# Side chains at the interface of a SecB minibinder

The target is the preprotein translocase subunit SecB from Gammaproteobacteria.

Target sequence: MKIQLKSNKVLFLQFFPIDHDVEVSEVEIKNQDHFSFDLEVSFPTQKNHKLFTVTTQATLAQKDQYLLQIIFSSEFETNKIIDTKFKASKFPYINAPAIAYPFFRATIATILINSGWEPYYLPSVNFEKLYNEKIGV

Starting minibinder: QVEIYIIEAANEGHAYVVMRLFEKFLREQLKGKYRIVEVSEAEIITIDGKRVLAQRFKTKNGVVHDGYIIIN

This is the structural model for those sequences.
């Protein structure tokens, strides 16, 4: 089974400066350094498909600078119809995330640089280790 | 007051993933009197001929955040 990255999309982006202690709206925003990351794999429900999606998200806040929240979608194509064996395999959970993550990381850095901020480079992730930890529950 | 969010997804399974990640963003951002206290069941509805996954997040102070994930 071979997989190929076909496209990347930013599905959601919220990005604004934070430089006040004052509540600005109906939303309470913490002015502190913060980073969170999550990743999910999803498959179409239709029969005889060769596409699946790795969705990544991050919240990045830098005290007195900005808040950035992003949802990013990476679409993959397989060379054979996706079956139960493939869905249970490491390909969608290790290989595909490892291919998608550098694009996600670069997208965040590019948004920050083009907006006049210092780039923030998300840490490297060992997706094989992360997957093995999940299955070793 | 109602805050409306519109996001696209490639399919139904993807839409549920996107909605879950969006809820995480809301809960990270909304604290104290703005915290989410009620979440509707996520449901698929039709708007202008398009399938849409919809979910409502209500805060303690009565502000509503509605997420709509358009299913391609």
């Amino acid at each position: 089974m071979k997989i190929q990255l076909k496209s990347n999309k930013v599905l959601f982006l919220q990005f604004f400066p934070i430089d006040h202690d004052v509540e600005v709206s109906e939303v309470e925003i913490k002015n502190q350094d913060h980073f969170s990351f999550d990743l999910e794999v999803s498959f179409p429900t239709q029969k005889n498909h060769k596409l699946f999606t790795v969705t990544t998200q991050a919240t990045l806040a830098q005290k007195d600078q900005y808040l950035l929240q992003i949802i990013f979608s990476s679409e993959f194509e397989t060379n054979k119809i996706i079956d139960t064996k493939f869905k249970a395999s490491k390909f969608p959970y290790i290989n595909a995330p490892a291919i998608a993550y550098p694009f996600f990381r670069a997208t965040i850095a590019t948004i920050l640089i083009n907006s006049g901020w210092e780039p923030y480079y998300l840490p490297s992730v060992n997706f094989e280790k992360l997957y093995n930890e999940k299955i070793g529950v | 007051q109602v805050e409306i969010y519109i996001i696209e997804a490639a399919n139904e399974g993807h839409a549920y993933v996107v909605m879950r990640l969006f809820e995480k963003f809301l809960r990270e951002q909304l604290k104290g009197k703005y915290r989410i206290v009620e979440v509707s069941e996520a449901e698929i509805i039709t708007i202008d001929g398009k399938r849409v996954l919809a979910q409502r997040f209500k805060t303690k102070n009565g502000v509503v955040h509605d997420g709509y994930i358009i299913i391609n």

All structures here are predictions, and whether a substitution helps, harms or leaves binding alone is computed rather than measured.

## The first strand and the loop at position 34

The first variant makes I7R in the binder's first strand, where the isoleucine rests against SecB L11 and F12. The modelled interaction gets much weaker, and the binder can no longer be placed reliably. A charged group is probably a poor partner for these two hydrophobic side chains.

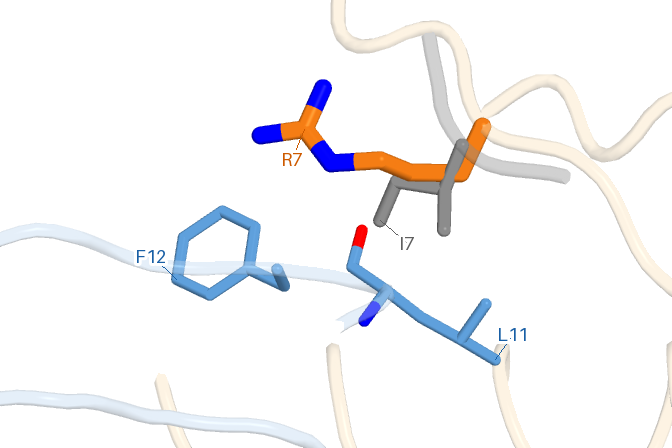
I7R beside SecB L11 and F12, with the old side chain gray, the new one orange and target residues blue. Each close-up shows one of several predicted models, with close polar atoms joined by dashes; a bond that most other predictions lack is treated as absent in the text.

Y34E replaces a loop tyrosine that lies against target E26 and V27. Predicted binding stays about the same, so the starting design remains the parent. The glutamate only grazes target V27, suggesting that the ring's contacts contribute little.

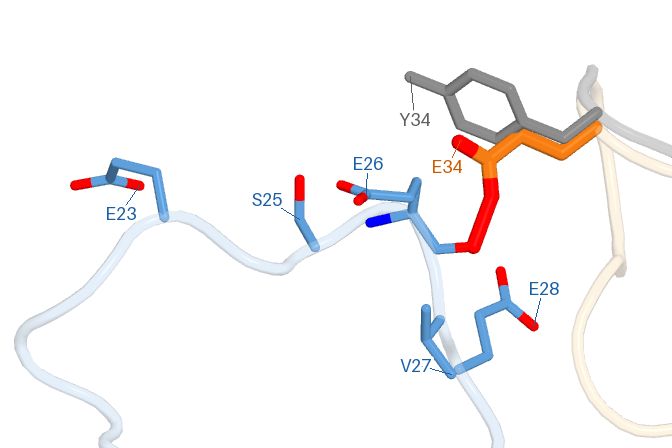
Y34E with target E23 and S25 through E28.

Next, I7M comes with N11K, changing the contact with target L11 and F12 and a loop residue that touches target P44. The result is a far weaker modelled interaction. There is no dependable arrangement of the complex to inspect, and either substitution could be responsible.

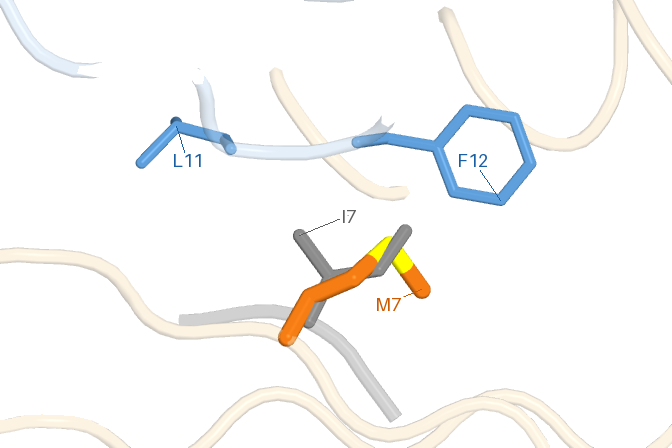
I7M next to SecB L11 and F12.

## The helix against the sheet, and the following loop

L21E alters a leucine in the binder's first helix that sits over SecB D38, E40, T55, Q57 and I71. The modelled interaction weakens sharply, leaving the binder's position uncertain. The likely cost is putting a carboxylate into a covered site beside two acidic residues.

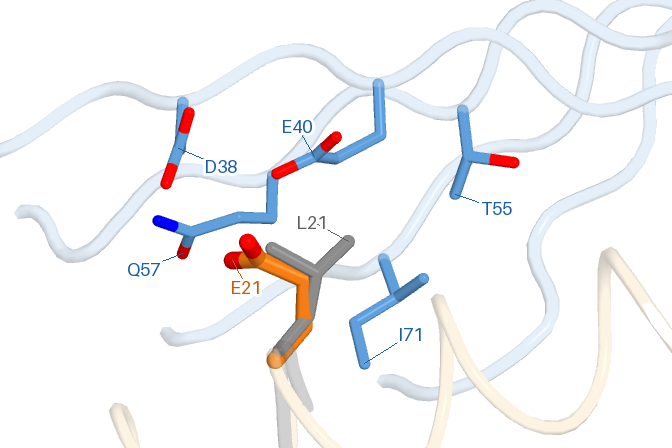
L21E, laid onto the parent's pose, among target D38, E40, T55, Q57 and I71.

F22Q and L30Y together replace a helix residue touching target F12 and a loop residue that just reaches target V27 and E28. The modelled interaction is essentially unchanged. Binder Q22 meets target F12 and I71, and Y30 lies against target V27 and I29. Elsewhere, binder K24, Q29 and K31 gain contacts while L21 loses target D38 and T55, so gains and losses may cancel.

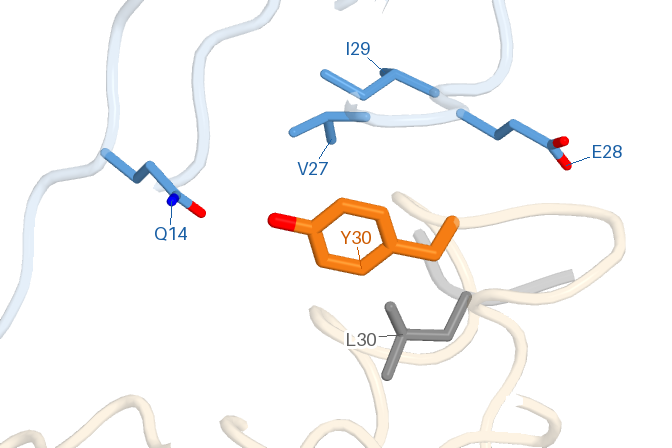
L30Y with SecB Q14, V27, E28 and I29.

L21R puts a positive charge in place of the leucine spanning target D38, E40, T55, Q57 and I71. Predicted binding is much weaker, with no trustworthy placement. Although arginine could in principle pair with the acids, both charges fare badly here, which suggests the site needs a nonpolar surface.

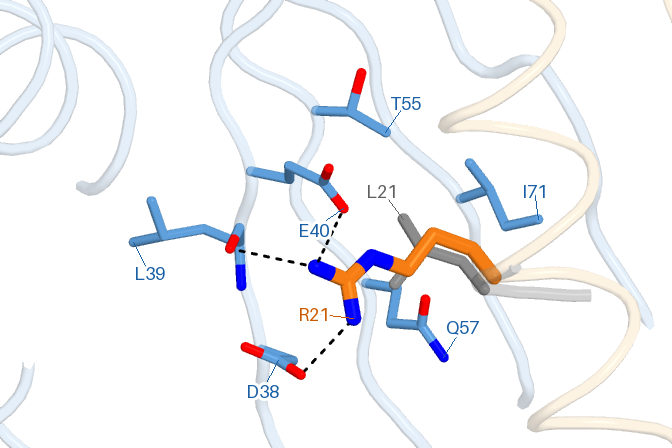
L21R among target D38, L39, E40, T55, Q57 and I71.

Another variant combines F22Y with F25P. Both phenylalanines touch SecB F12, and binder F25 also reaches target Q57, A58, Q69, I70 and I71. The modelled interaction gets weaker. Y22 still meets target F12, but P25 retains only target Q57. Lost packing and proline's tendency to disturb a helix are plausible causes, though the substitutions are not tested separately.

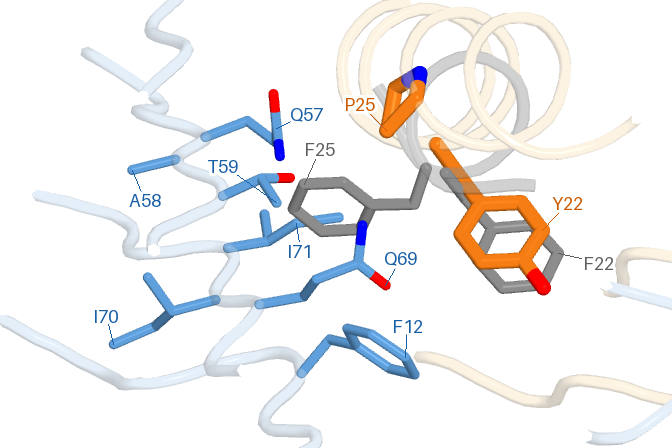
F25P and F22Y near SecB F12, Q57, Q69 and I71.

Y34N trades the loop ring on target E26 and V27 for a small amide, and the modelled interaction holds about level. N34 hydrogen-bonds to target E28, which binder Q29 and K31 now also contact. Such bonds in a loop may do little more than replace bonds to water.

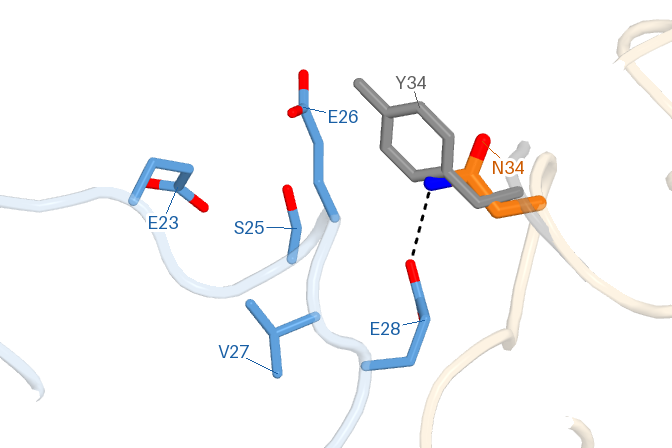
Y34N beside target E23 and S25 through E28.

F25Y adds a hydroxyl to the ring seated among SecB F12, Q57, A58 and Q69 through I71. This makes the modelled interaction far weaker. The tyrosine hydrogen-bonds to target Q14 and keeps F12 and Q69, but loses its other partners. Accommodating the hydroxyl seems to draw the ring out of its seat.

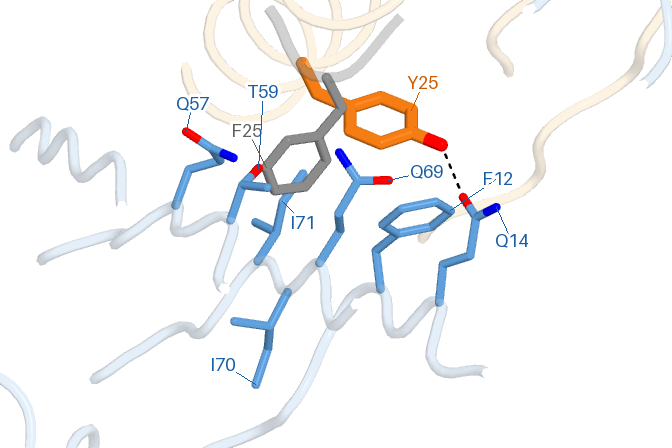
F25Y with target F12, Q14, Q57, Q69 and I71.

## The helix ends and the binder's N-terminal segment

G13N adds a side chain early in the helix, where glycine hardly reaches target S42. The modelled interaction gets stronger, and this variant becomes the parent. N13 hydrogen-bonds to the backbone of SecB F43, probably anchoring this end of the helix without sacrificing existing packing.

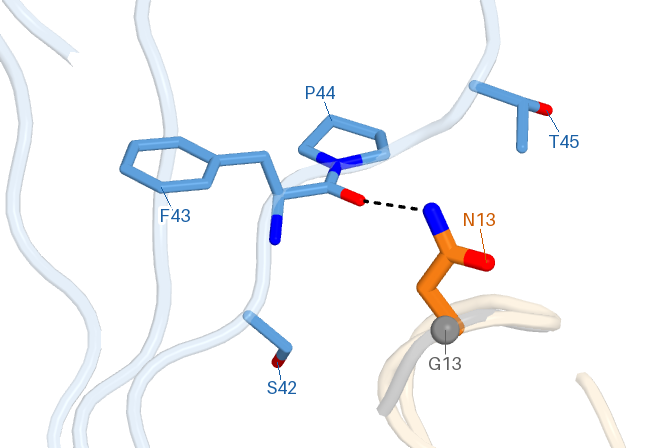
G13N beside SecB S42, F43, P44 and T45.

On this parent, I7E places an acid where isoleucine meets target L11 and F12. Predicted binding falls steeply. The glutamate scarcely reaches either residue, consistent with a patch that needs hydrocarbon against it.

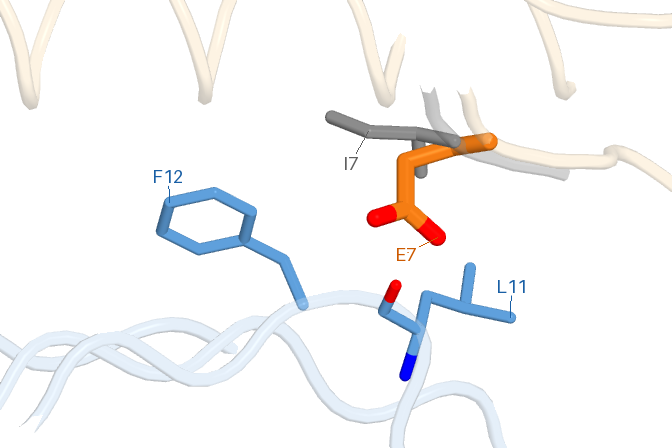
I7E next to target L11 and F12.

Q1H and E28S are then made together. Binder Q1 has no persistent partner, whereas E28, late in the helix, hydrogen-bonds to target S36 and T59. The modelled interaction is much weaker. Serine, apparently too short for those bonds, only brushes target T59 and Q69. New contacts, including H1 on target S25 and a salt bridge from binder K33 to target E23, do not compensate.

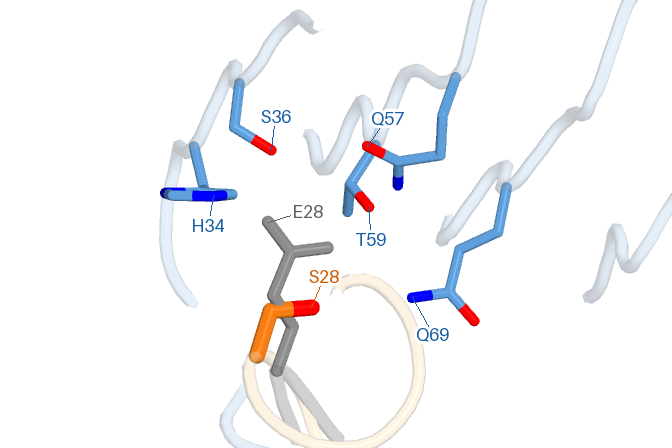
E28S with SecB H34, S36, Q57, T59 and Q69.

Q1H alone changes just the unengaged terminal residue, and it leaves the modelled interaction much as it was. The histidine makes only glancing contact with target E26 and is not kept. This points to E28S as the main source of the preceding loss.

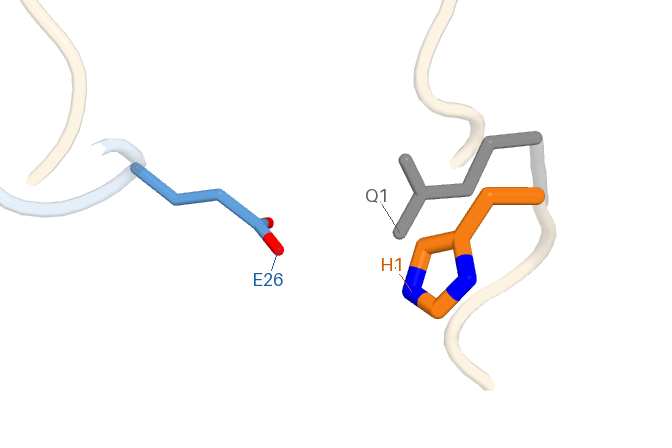
Q1H near target E26.

I7R returns, now in the presence of N13, again replacing the isoleucine on SecB L11 and F12. A large drop in predicted binding follows. The arginine lies against target F12 but loses L11, so its aliphatic stem appears unable to stand in for a branched hydrophobic side chain.

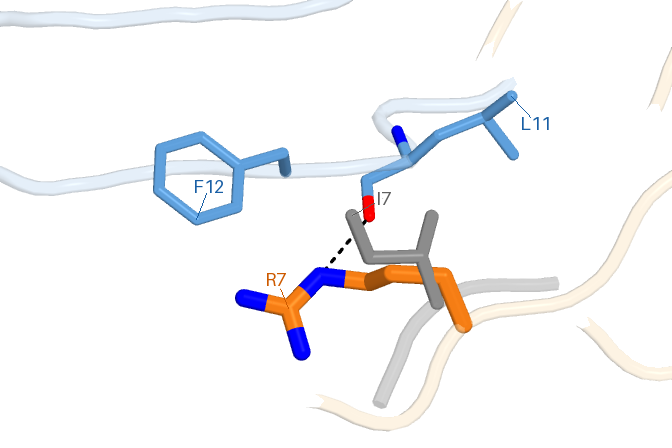
I7R with SecB L11 and F12.

## Along the helix face

F25M puts a flexible side chain in place of the ring contacting target F12, Q57, A58 and Q69 through I71. The modelled interaction strengthens, and M25 is carried forward with N13. Methionine rests on target F12 and Q69, with a backbone hydrogen bond to the latter, while binder Q29 gains target L67. Since M25 touches less of the target than the ring did, the benefit may come from letting the helix settle more comfortably.

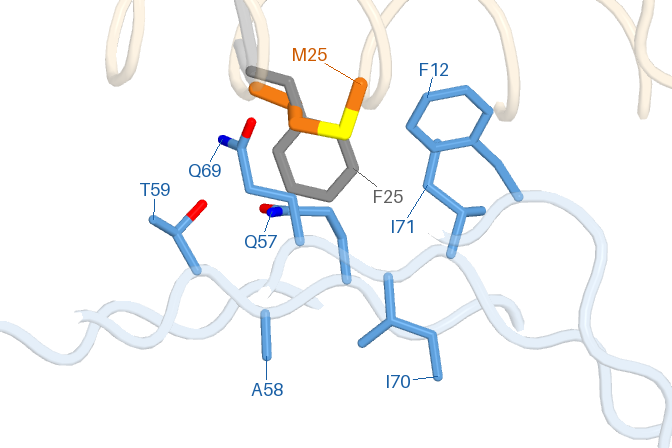
F25M among target F12, Q57, Q69 and I71.

Q29L removes an amide that hydrogen-bonds to SecB Q14 and lies against its V27, L67 and Q69. There is no appreciable change in the modelled interaction, and the parent keeps Q29. Leucine contacts target V27 and I29, and binder M25 picks up target Q57, so the new packing perhaps offsets the lost bond.

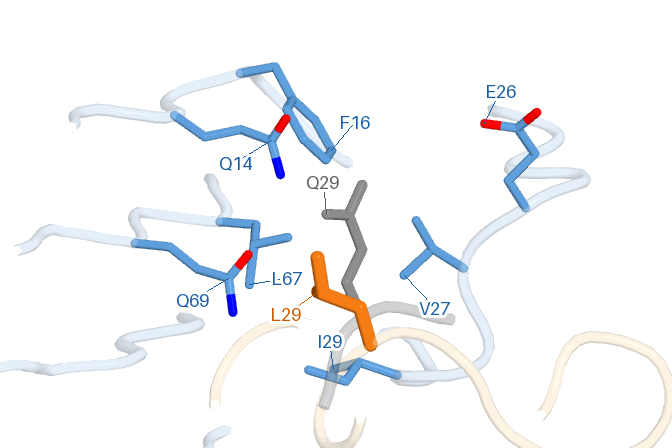
Q29L with SecB Q14, V27, I29, L67 and Q69.

H14Q is paired with L21F. In the parent, H14 touches target T53 and hydrogen-bonds to T55 and S73, while L21 covers target D38, T55 and Q57. Together they give a stronger modelled interaction, and both are kept. Binder Q14 preserves the histidine's contacts, and F21 extends the leucine's reach to target L39, E40 and I71. Binder V18, M25 and E28 gain packing too, although F22 leaves target F12. Broader coverage of the sheet by the ring is an attractive explanation, but neither substitution is tested alone.

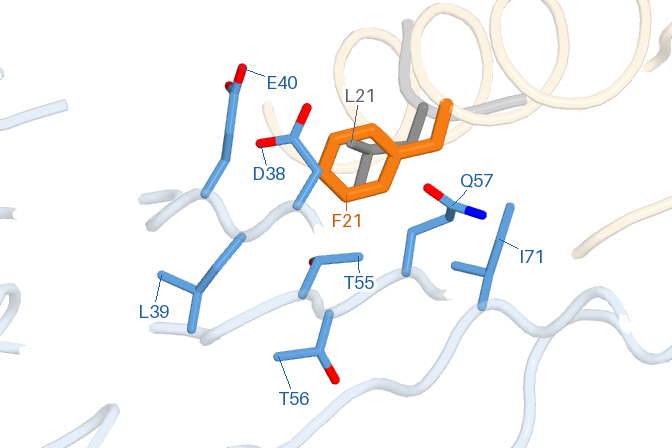
L21F over target D38 through E40, T55 through Q57, and I71.

## The loop at position 34

Y34N is made on this new parent, whose tyrosine lies against SecB S25 and E26. Predicted binding hardly moves. The asparagine only skims target E26, again suggesting that the ring is dispensable.

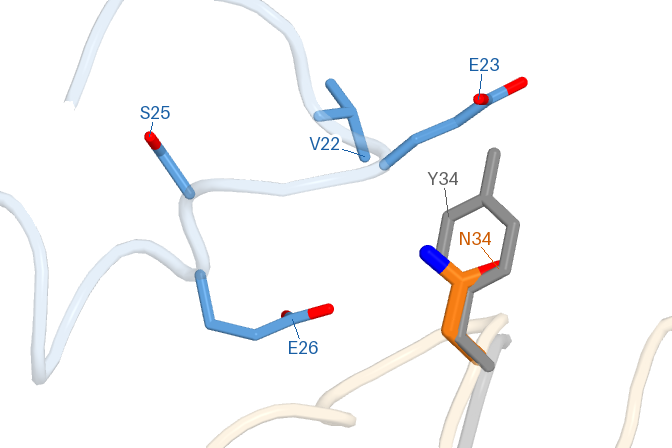
Y34N near target V22, E23, S25 and E26.

Y34W instead enlarges the ring that meets target S25 and E26. The modelled interaction is about as strong as before, so tyrosine stays. Tryptophan touches target S25 and E28 and hydrogen-bonds to the latter, but contacts from this position seem to count for little.

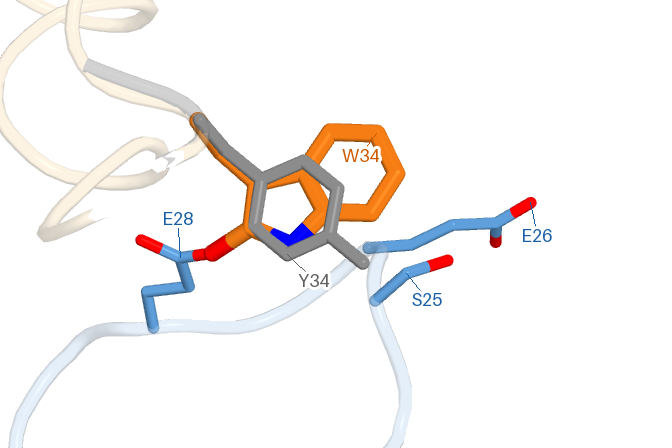
Y34W beside SecB S25, E26 and E28.

## The whole interface

The best design carries G13N, H14Q, L21F and F25M. Its modelled interaction is much stronger than that of the starting design, and its interface is predicted with confidence.

Final sequence: QVEIYIIEAANENQAYVVMRFFEKMLREQLKGKYRIVEVSEAEIITIDGKRVLAQRFKTKNGVVHDGYIIIN

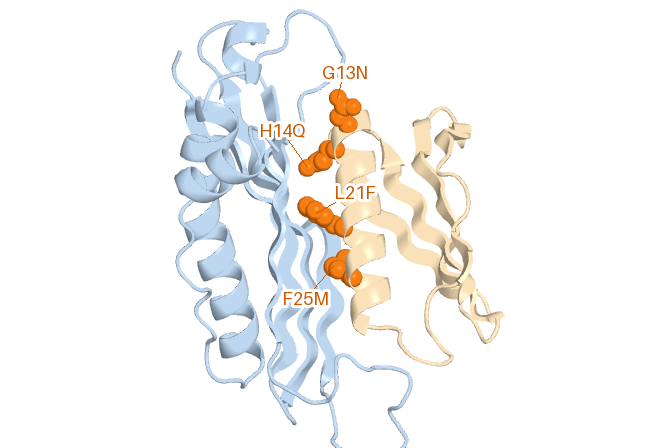
The final complex, with SecB pale blue, the binder pale orange and the side chains that differ from the start as orange spheres.

The predictions favor a helix laid across SecB's strands, nonpolar in the middle and hydrogen-bonded at both ends. Binder position 21 suits a hydrophobic side chain over target T55, Q57 and I71, with phenylalanine doing best when accompanied by glutamine at binder position 14. Position 25 prefers methionine to phenylalanine against target F12 and Q69. Beside the helix, binder I7 covers target L11 and F12.

At one end of the helix, the favored design uses N13 to reach the backbone of target F43, and Q14 to bond with target T55 and S73. At the other, position 28 appears to need glutamate's reach to target S36 and T59. Binder R20 also forms a salt bridge with target E40, though no variant tests it.

The predictions argue against either charge at binder positions 7 and 21, even with target acids nearby in the latter case. They also disfavor tyrosine at 25, and probably proline there and serine at 28. Positions 1, 29 and 34 tolerate the replacements tried, with no predicted gain even where new contacts appear.